# Side-chain changes in a nanobody against a clostridial VRR-NUC protein

The target was a VRR-NUC domain-containing protein from Clostridia, possibly a single domain of it: MKTMNNREEQEQITVFEWARLQEPTYPELWLMYHIPNGGARSKATAARLKAAVVKAGIPDICLPAPHGGYAALYIELKTPEIKALGVQKGRPSKRQKDVIARLRAHGNCAVVCYGAEEAIKTIKGYLNDEISNCCDNFGA

The starting binder was this nanobody, numbered sequentially along its chain: QVQLVESGGGLVQPGGRLRLSCAASGFGDPPSNMQWYRQSPGTERELVAAIFLNVPFHDYGDSVKGRFTISRDNAKTTVYLEMNSLKPEDTATYYCSALHDEEEYWGRGTQVTVSS

Predicted complex (target, then binder):
């Protein structure tokens, strides 16, 4: 599993709590899941994850339901800027950008979202077949 | 013992307003989210509004967006629903809900009736 900072983890938890509350309205949210993608672990755990073909840089969140001509939605979740708390905006790594570009090339909607609010808006837009600017960005 | 207690329901004319309260007790730490649902006879419960403890995000159902406002007190155990510009279709039993330790808790509900 990915090791996240406390703030990024809180944003991710909120997305999945929201999804649980919204399943009656959007049944496909039941399919949404967190993708294990590596991180800080014991040597034994890391070796097992490598042997199981864990891919570094893959986005945190997958909604494997086709919409708007896309096969699935992938979201790389980053911390938003929160000036009152001194929290700086997160940045995708070069590896994460490359994976996003490859996902897009294979017919997926793959985006970076800064905070739970942006991720939730993206998920709603995707489920309503409202292709937005977040799917037009090829800067993986 | 965990409890959610709603209050503030009643009869109001169209265009009126009400404020619902939901007091949470027995949780220890404040619940990570709290929300309002409503249900009319013969329908399924629908999410009206949700508030989350750790992020500046409030979610609203499409039919109430712009008219209802969810908020939470600084003690983090009471949630309010400010309902403005009320319509007959807002008539329902309103339920408070919270997630705690991955279990959902529900209040008994408070009736809101919007009628001339």
């Amino acid at each position: 599993m990915k090791t996240m900072n406390n703030r990024e983890e809180q944003e991710q938890i909120t997305v999945f709590e929201w999804a649980r509350l919204q399943e009656p309205t959007y049944p496909e949210l039941w399919l949404m899941y967190h993708i294990p993608n590596g991180g800080a672990r014991s040597k034994a755990t890391a070796a097992r994850l490598k042997a199981a073909v864990v891919k570094a840089g893959i986005p945190d969140i997958c909604l494997p339901a086709p919409h708007g001509g896309y096969a699935a939605l992938y979201i790389e979740l980053k911390t938003p800027e929160i000036k009152a708390l001194g929290v700086q905006k997160g940045r995708p790594s070069k590896r994460q950008k490359d994976v996003i570009a490859r996902l897009r090339a294979h017919g997926n909607c793959a985006v970076v979202c800064y905070g739970a609010e942006e991720a939730i808006k993206t998920i709603k837009g995707y489920l309503n077949d409202e292709i937005s600017n977040c799917c037009d960005n090829f800067g993986a | 013992q965990v409890q959610l207690v709603e209050s503030g329901g009643g009869l109001v004319q169209p265009g009126g307003r009400l404020r619902l309260s939901c007091a949470a007790s027995g949780f220890g730490d404040p619940p990570s989210n709290m929300q309002w649902y409503r249900q009319s006879p013969g329908t399924e419960r629908e999410l009206v509004a949700a508030i989350f403890l750790n992020v500046p995000f409030h979610d609203y159902g499409d039919s109430v967006k712009g008219r209802f406002t969810i908020s939470r007190d600084n003690a983090k155990t009471t949630v309010y629903l400010e309902m403005n510009s009320l319509k007959p279709e807002d008539t329902a039993t309103y339920y408070c809900s919270a997630l705690h330790d991955e279990e959902e808790y529900w209040g008994r509900g408070t009736q809101v009736t919007v009628s001339s």

Nothing was tested at the bench, and all structures and effects on binding are computed predictions.

## Tyrosine in place of Glu104

With tyrosine in place of Glu104, in the binder's CDR3, the predicted hold on the target was neither tighter nor looser. Glutamate had formed a salt bridge with the target's Arg20, whereas the ring lay against Arg20 and Leu21. The new packing apparently offset the lost charge pair. The starting design remained the running best.

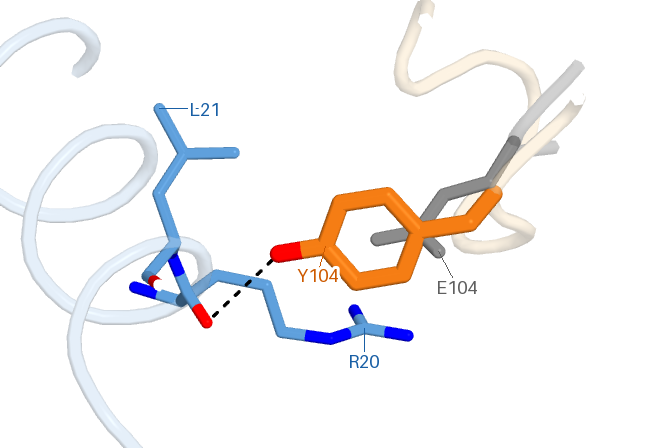
Tyrosine (orange) in place of Glu104 (gray), with the target's Arg20 and Leu21 (blue). Each close-up shows one of several predicted models, with close polar atoms joined by dashes; some don't hold up in repeat predictions, and the text doesn't count them.

## Proline in place of Asn54

The variant with proline in place of Asn54, in CDR2, was predicted to bind less tightly than the running best. Asparagine had rested on the target's Gln10 and shared a backbone hydrogen bond with Arg7. Proline kept only the Gln10 contact, so the likely cost was a bond lost with nothing gained in return. Asparagine stayed.

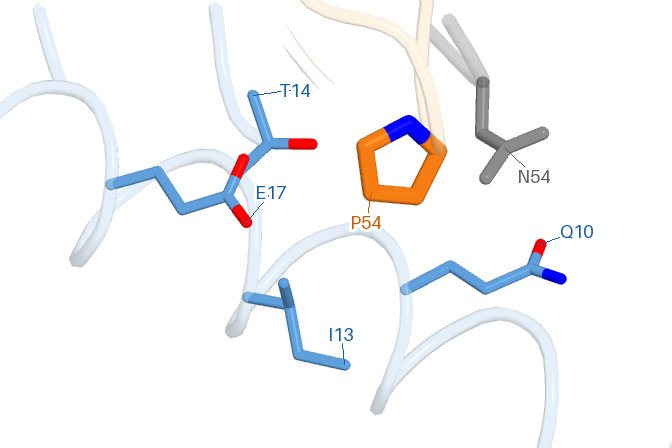
Proline in place of Asn54, near the target's Gln10 and Ile13.

## Leucine in place of Asn54

The computed effect of leucine in place of Asn54 was an improvement. Leucine also gave up the bond to the target's Arg7, but it reached Ile13 as well as Gln10. Covering that hydrophobic side chain probably more than repaid the loss. This variant became the running best.

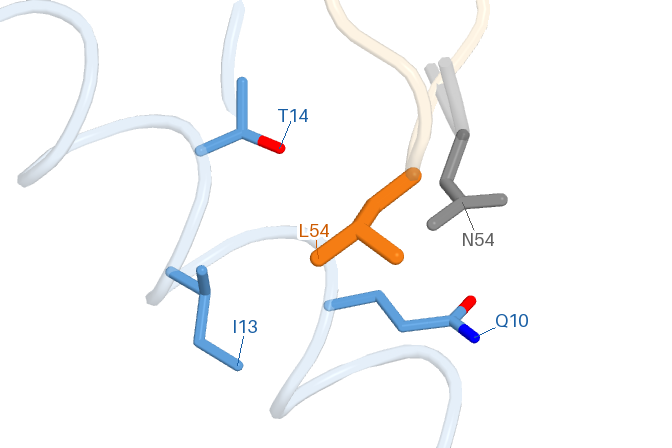
Leucine in place of Asn54, with the target's Gln10, Ile13 and Thr14.

## Aspartate in place of Asn33

Aspartate in place of Asn33, in CDR1, made predicted binding deteriorate sharply. Asparagine had only grazed the target's Glu17, and the variant could not be placed reliably on the target. Since the two side chains have nearly the same shape, repulsion between the new carboxylate and Glu17 was a plausible cause. The change was dropped.

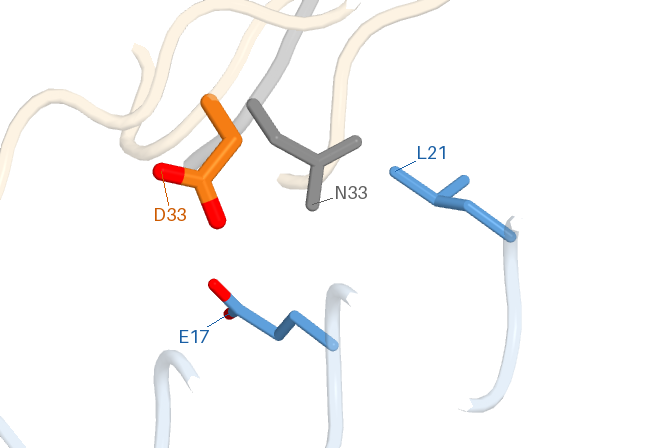
Aspartate in place of Asn33, near the target's Glu17 and Leu21.

## Asparagine in place of Glu102, leucine in place of Glu104

According to the model, asparagine in place of Glu102 with leucine in place of Glu104 likely enhanced binding. Position 102 went from a backbone hydrogen bond with the target's Arg20 to a faint contact. Glu104 had by now only brushed Arg20, and leucine settled against it, as arginine's hydrocarbon stem allows. The binder's Leu47 also gained contact with the target's Gln22, and its Leu99 with Glu17. Neither change could be credited alone, and both entered the running best.

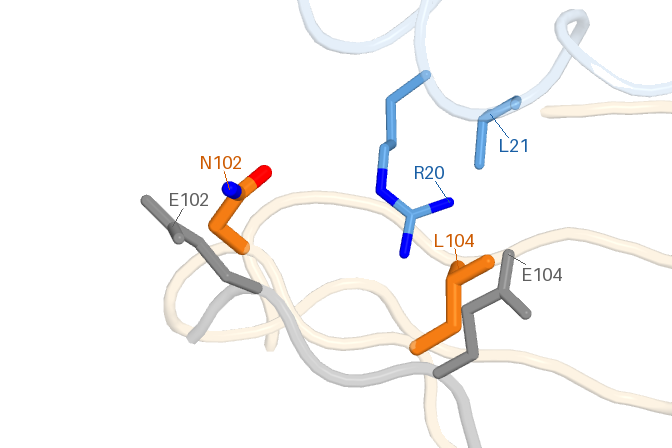
Leucine in place of Glu104 and asparagine in place of Glu102, with the target's Arg20 and Leu21.

## Glycine in place of Asn102

Glycine in place of Asn102 left the modelled grip about the same. Both residues made only glancing contact with the target's Arg20, suggesting that the amide side chain contributed little. Asparagine was retained.

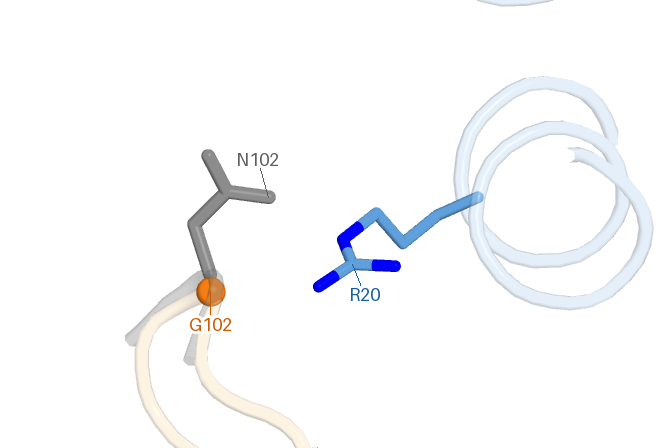
Glycine in place of Asn102, beside the target's Arg20.

## Tyrosine in place of Leu104

The variant with tyrosine in place of Leu104 was expected to bind about as tightly as the running best. The ring extended leucine's contact with the target's Arg20 to Leu21, and the binder's Asp59 and Asn102 gained hydrogen bonds to Gln22 and Arg20, respectively. However, the binder's Tyr37 lost its bond to the Leu21 backbone, while Leu47 and Val55 parted from the target's Gln22 and Gln10. Gains and losses seemed to cancel, and leucine stayed.

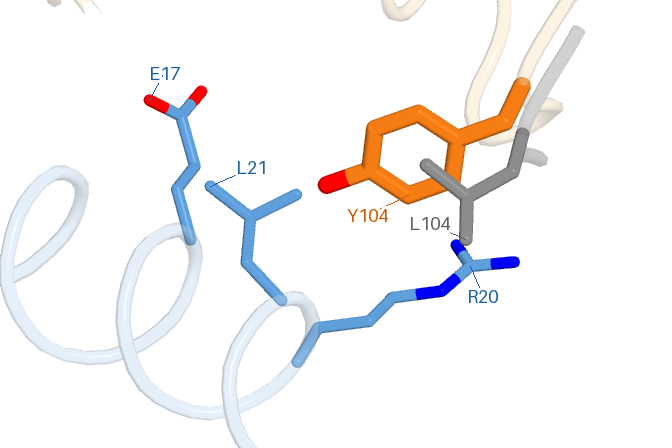
Tyrosine in place of Leu104, with the target's Glu17, Arg20 and Leu21.

## Tyrosine in place of Asn33, glutamine in place of Val55, lysine in place of Phe57

The joint effect of tyrosine in place of Asn33, glutamine in place of Val55 and lysine in place of Phe57 was a large reduction in predicted binding. No dependable binding arrangement emerged. Previously, Asn33 had skimmed the target's Glu17 and Leu21, Val55 had lain on Gln10, Glu11 and Thr14, and Phe57 on Glu117 and Ile120. Crowding at 33 or the loss of two nonpolar CDR2 side chains could have been responsible. All three changes were discarded.

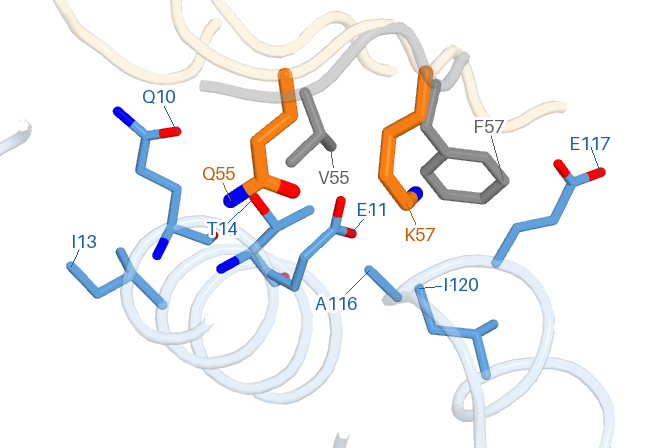
Lysine in place of Phe57 and glutamine in place of Val55, overlaid on the earlier design's pose near the target's Gln10, Thr14, Glu117 and Ile120.

## Threonine in place of Asn33

With threonine in place of Asn33, computed binding improved over the running best. Asparagine's marginal contacts with the target's Glu17 and Leu21 gave way to close packing on Glu17. A compact, uncharged side chain seemed to suit this spot beside a carboxylate. Threonine was carried forward.

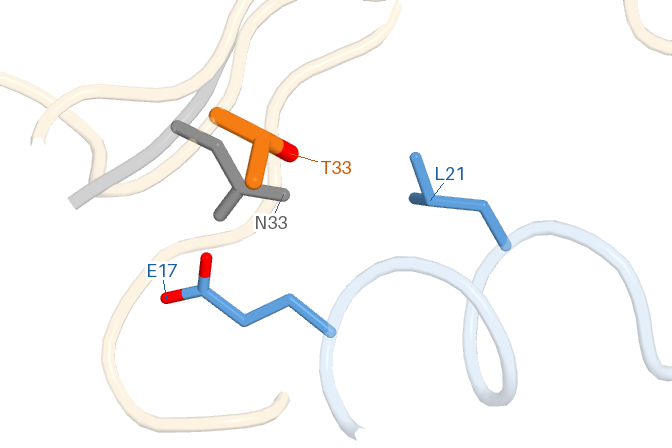
Threonine in place of Asn33, with the target's Glu17 and Leu21.

## Arginine in place of Gln35, phenylalanine in place of Leu99

Arginine in place of Gln35 with phenylalanine in place of Leu99 likely diminished binding greatly, by the model's account. Position 35 still met the target's Leu21, but where Leu99 had spanned Glu17, Arg20 and Leu21, phenylalanine reached only Arg20. The binder also lost Tyr37's hydrogen bond and the packing of Leu47 on the target's Gln22 and of Leu104 on Arg20. One or both larger side chains may have propped the surfaces apart. Neither was kept.

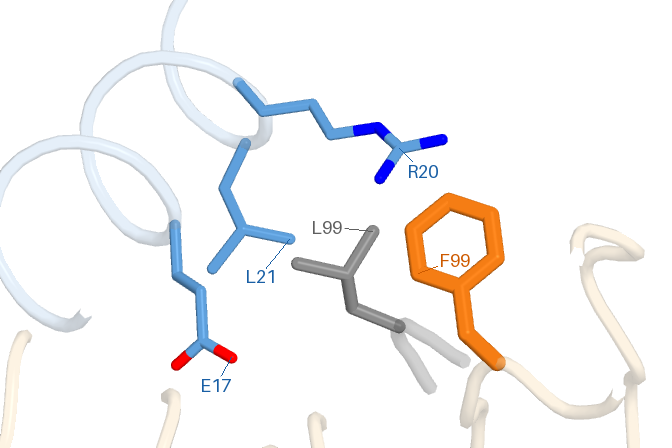
Phenylalanine in place of Leu99, with the target's Glu17, Arg20 and Leu21.

## Glutamate in place of Pro31, arginine in place of Leu53, leucine in place of Phe57

With glutamate in place of Pro31, arginine in place of Leu53 and leucine in place of Phe57, the predicted hold was tighter. Position 31 had no lasting target contact before or after. Leu53 had none either, but arginine formed a salt bridge with the target's Glu17. Leu57 kept phenylalanine's contact with Glu117 and lost that with Ile120. The binder's Thr33 switched from packing on Glu17 to hydrogen bonding with it, as Ser32 lost its own bond there. The salt bridge was an attractive explanation, though it was not tested alone. All three changes joined the running best.

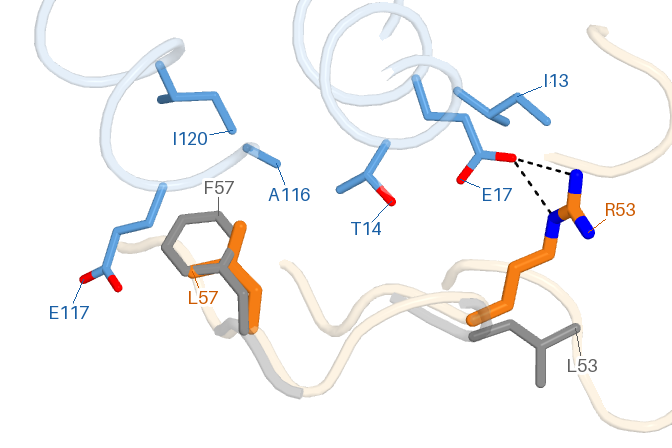
Leucine in place of Phe57 and arginine in place of Leu53, near the target's Glu17, Glu117 and Ile120.

## Serine in place of Arg53, glycine in place of Asp59, isoleucine in place of Leu99

The variant with serine in place of Arg53, glycine in place of Asp59 and isoleucine in place of Leu99 was predicted to bind far less tightly, and its position on the target was uncertain. It removed the side chain paired with the target's Glu17, and the one that had bonded to Trp18 and paired with Lys124. It also reshaped the residue lying across Glu17, Arg20 and Leu21. The individual costs could not be separated, and the running best stood.

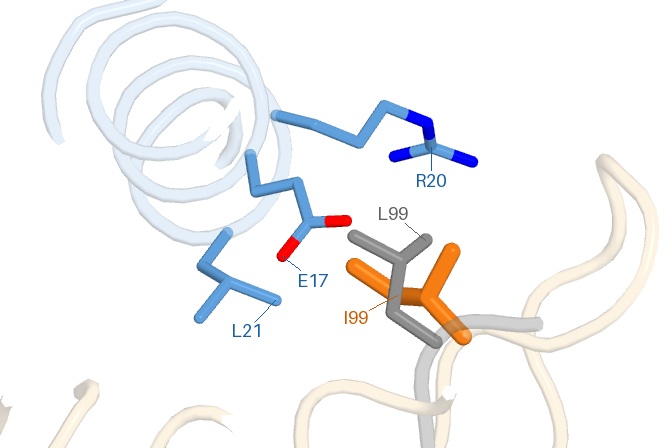
Isoleucine in place of Leu99, overlaid on the earlier design's pose beside the target's Glu17, Arg20 and Leu21.

## Serine in place of Asp59

The modelled effect of serine in place of Asp59, in CDR2, was neutral. Aspartate had packed against and hydrogen bonded to the target's Trp18 and formed a salt bridge with Lys124, while serine scarcely reached Trp18. The binder's Asp62 took over the pairing with Lys124, which may have compensated. Asp59 was retained.

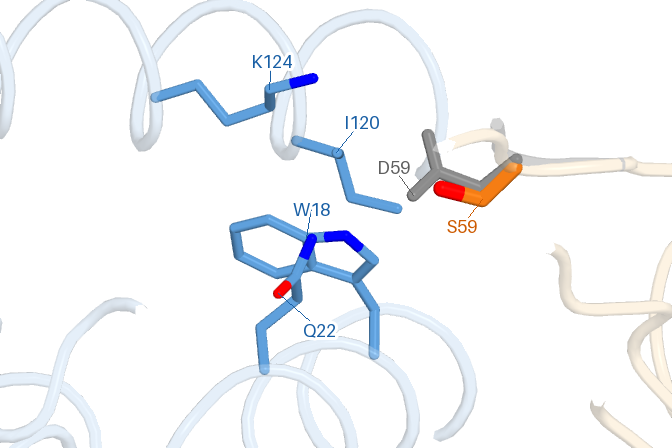
Serine in place of Asp59, with the target's Trp18 and Lys124.

## Lysine in place of Phe52, glutamate in place of Asn102

With lysine in place of Phe52 and glutamate in place of Asn102, predicted binding fell far below the running best. Phenylalanine had covered the target's Thr14, Glu17, Trp18 and Leu21, whereas lysine engaged only Glu17, through packing and a salt bridge. Glu102 regained the backbone bond to Arg20. The binder shifted, picking up the target's Pro24 and Thr25, while its Thr33 and Arg53 lost their bonds to Glu17 and Leu54 left Gln10. Losing the ring was the likelier cause, since earlier designs had tolerated Glu102. Both changes were dropped.

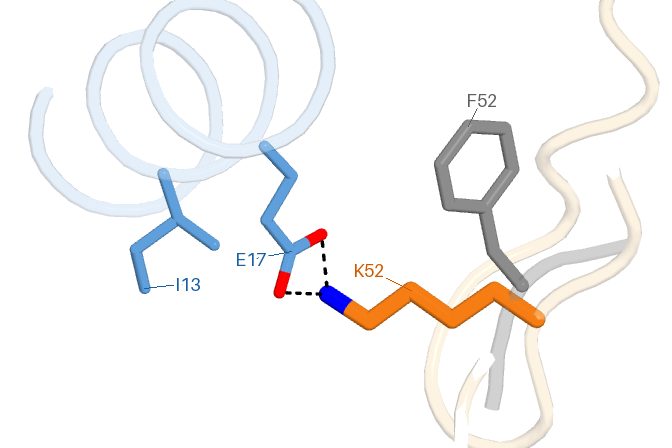
Lysine in place of Phe52, with the old binder overlaid on the new pose near the target's Ile13 and Glu17.

## Valine in place of Phe52

The model indicated that valine in place of Phe52 likely weakened binding severely. Of the ring's partners on the target, valine kept Thr14 and lost Glu17, Trp18 and Leu21. The binder's Arg53 made new contacts, but its Leu47, Leu54 and Val55 slipped off the target's Leu21, Ile13 and Glu11, respectively. Nonpolar character alone appeared insufficient without the ring's breadth. Phenylalanine stayed.

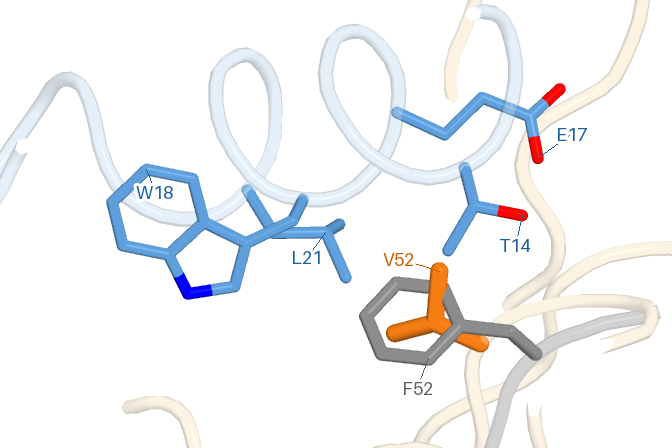
Valine in place of Phe52, with the target's Thr14, Glu17, Trp18 and Leu21.

## Aspartate in place of Asn102

Aspartate in place of Asn102 neither tightened nor loosened the computed hold. Like asparagine, it only brushed the target's Arg20, so the added negative charge yielded no salt bridge. The running best was unchanged.

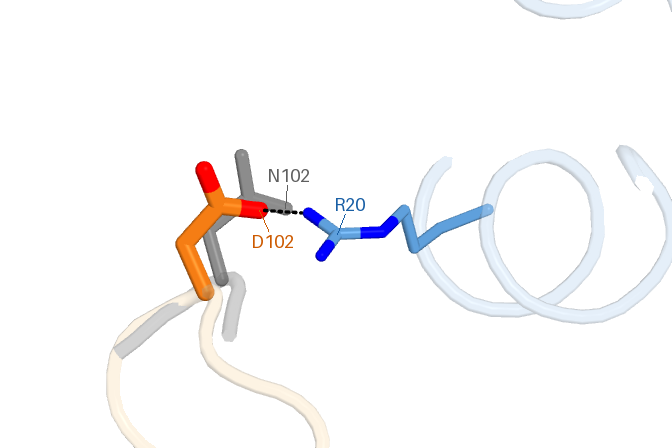
Aspartate in place of Asn102, beside the target's Arg20.

## Arginine in place of His58

The variant with arginine in place of His58, in CDR2, was expected to bind about as well as the running best. Neither side chain made persistent contact with the target, which probably explained the tolerance. Histidine was kept.

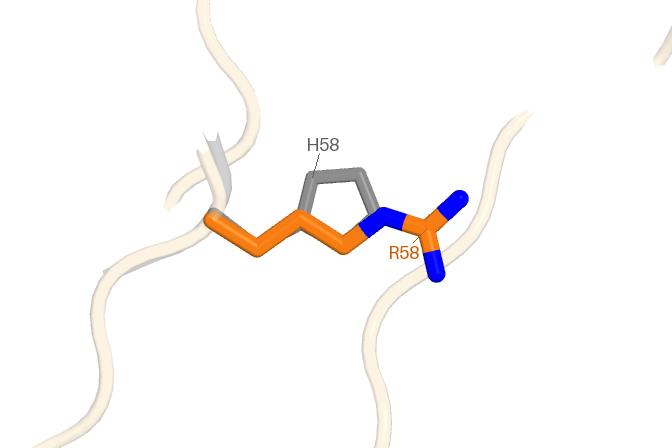
Arginine in place of His58, with no target residue near enough to be drawn.

## Tyrosine in place of Ala50, valine in place of Phe52

The effect of tyrosine in place of Ala50 with valine in place of Phe52 was a steep reduction in predicted binding. Alanine had hardly reached the target's Leu21, while tyrosine lay against Trp18 and Leu21. Valine again kept only Thr14. The binder's Thr33 and Arg53 gained packing, but its Tyr37 and Leu47 lost theirs on Leu21, and Val55 left the target's Glu11. A ring at 50 apparently could not stand in for the ring at 52, and neither change was adopted.

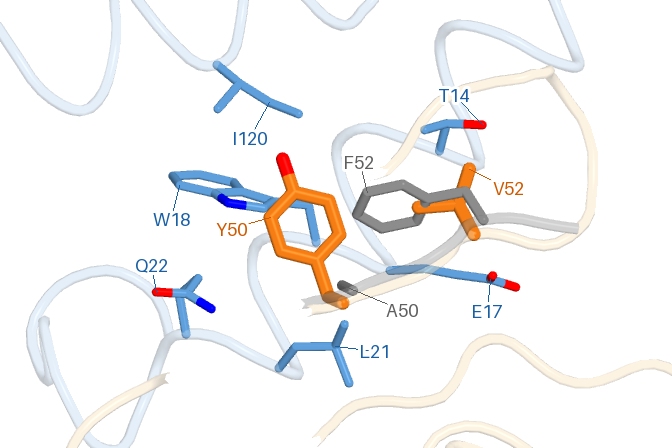
Valine in place of Phe52 and tyrosine in place of Ala50, with the target's Thr14, Glu17, Trp18 and Leu21.

## The final design and what the target favored

The overall best carried Glu31, Thr33, Arg53, Leu54, Leu57, Asn102 and Leu104. Its interface was modelled with confidence, and it was predicted to bind far better than the starting design.

Its sequence was: QVQLVESGGGLVQPGGRLRLSCAASGFGDPESTMQWYRQSPGTERELVAAIFRLVPLHDYGDSVKGRFTISRDNAKTTVYLEMNSLKPEDTATYYCSALHDNELYWGRGTQVTVSS

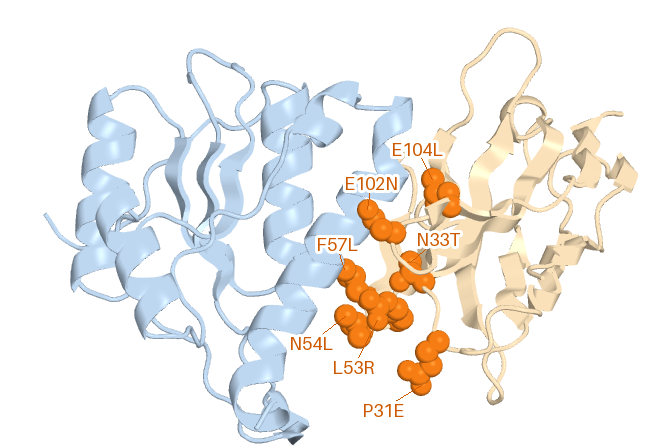
The final complex, with the target pale blue, the binder pale orange and side chains that differ from the start as orange spheres.

The predictions favored broad nonpolar coverage of the target's helical surface from Gln10 to Leu21. On the binder, this meant phenylalanine at 52 across Thr14, Glu17, Trp18 and Leu21, and leucine at 54 reaching Ile13. Leu99, Val55 and Gln35 added packing, as did the framework residues Tyr37 and Leu47, with Tyr37 also bonding to the target's Leu21 backbone.

Beside the target's Glu17, the predictions favored a small, neutral threonine at binder position 33, and the best design supplied a positive partner in Arg53. Leucine and tyrosine served equally at 104, against the target's Arg20, while positions 58, 59 and 102 tolerated the single changes tried.

The computed outcomes argued against a negative charge at 33, proline at 54 and giving up the ring at 52. Replacing Leu99 also warranted caution, although it was only tried alongside other changes.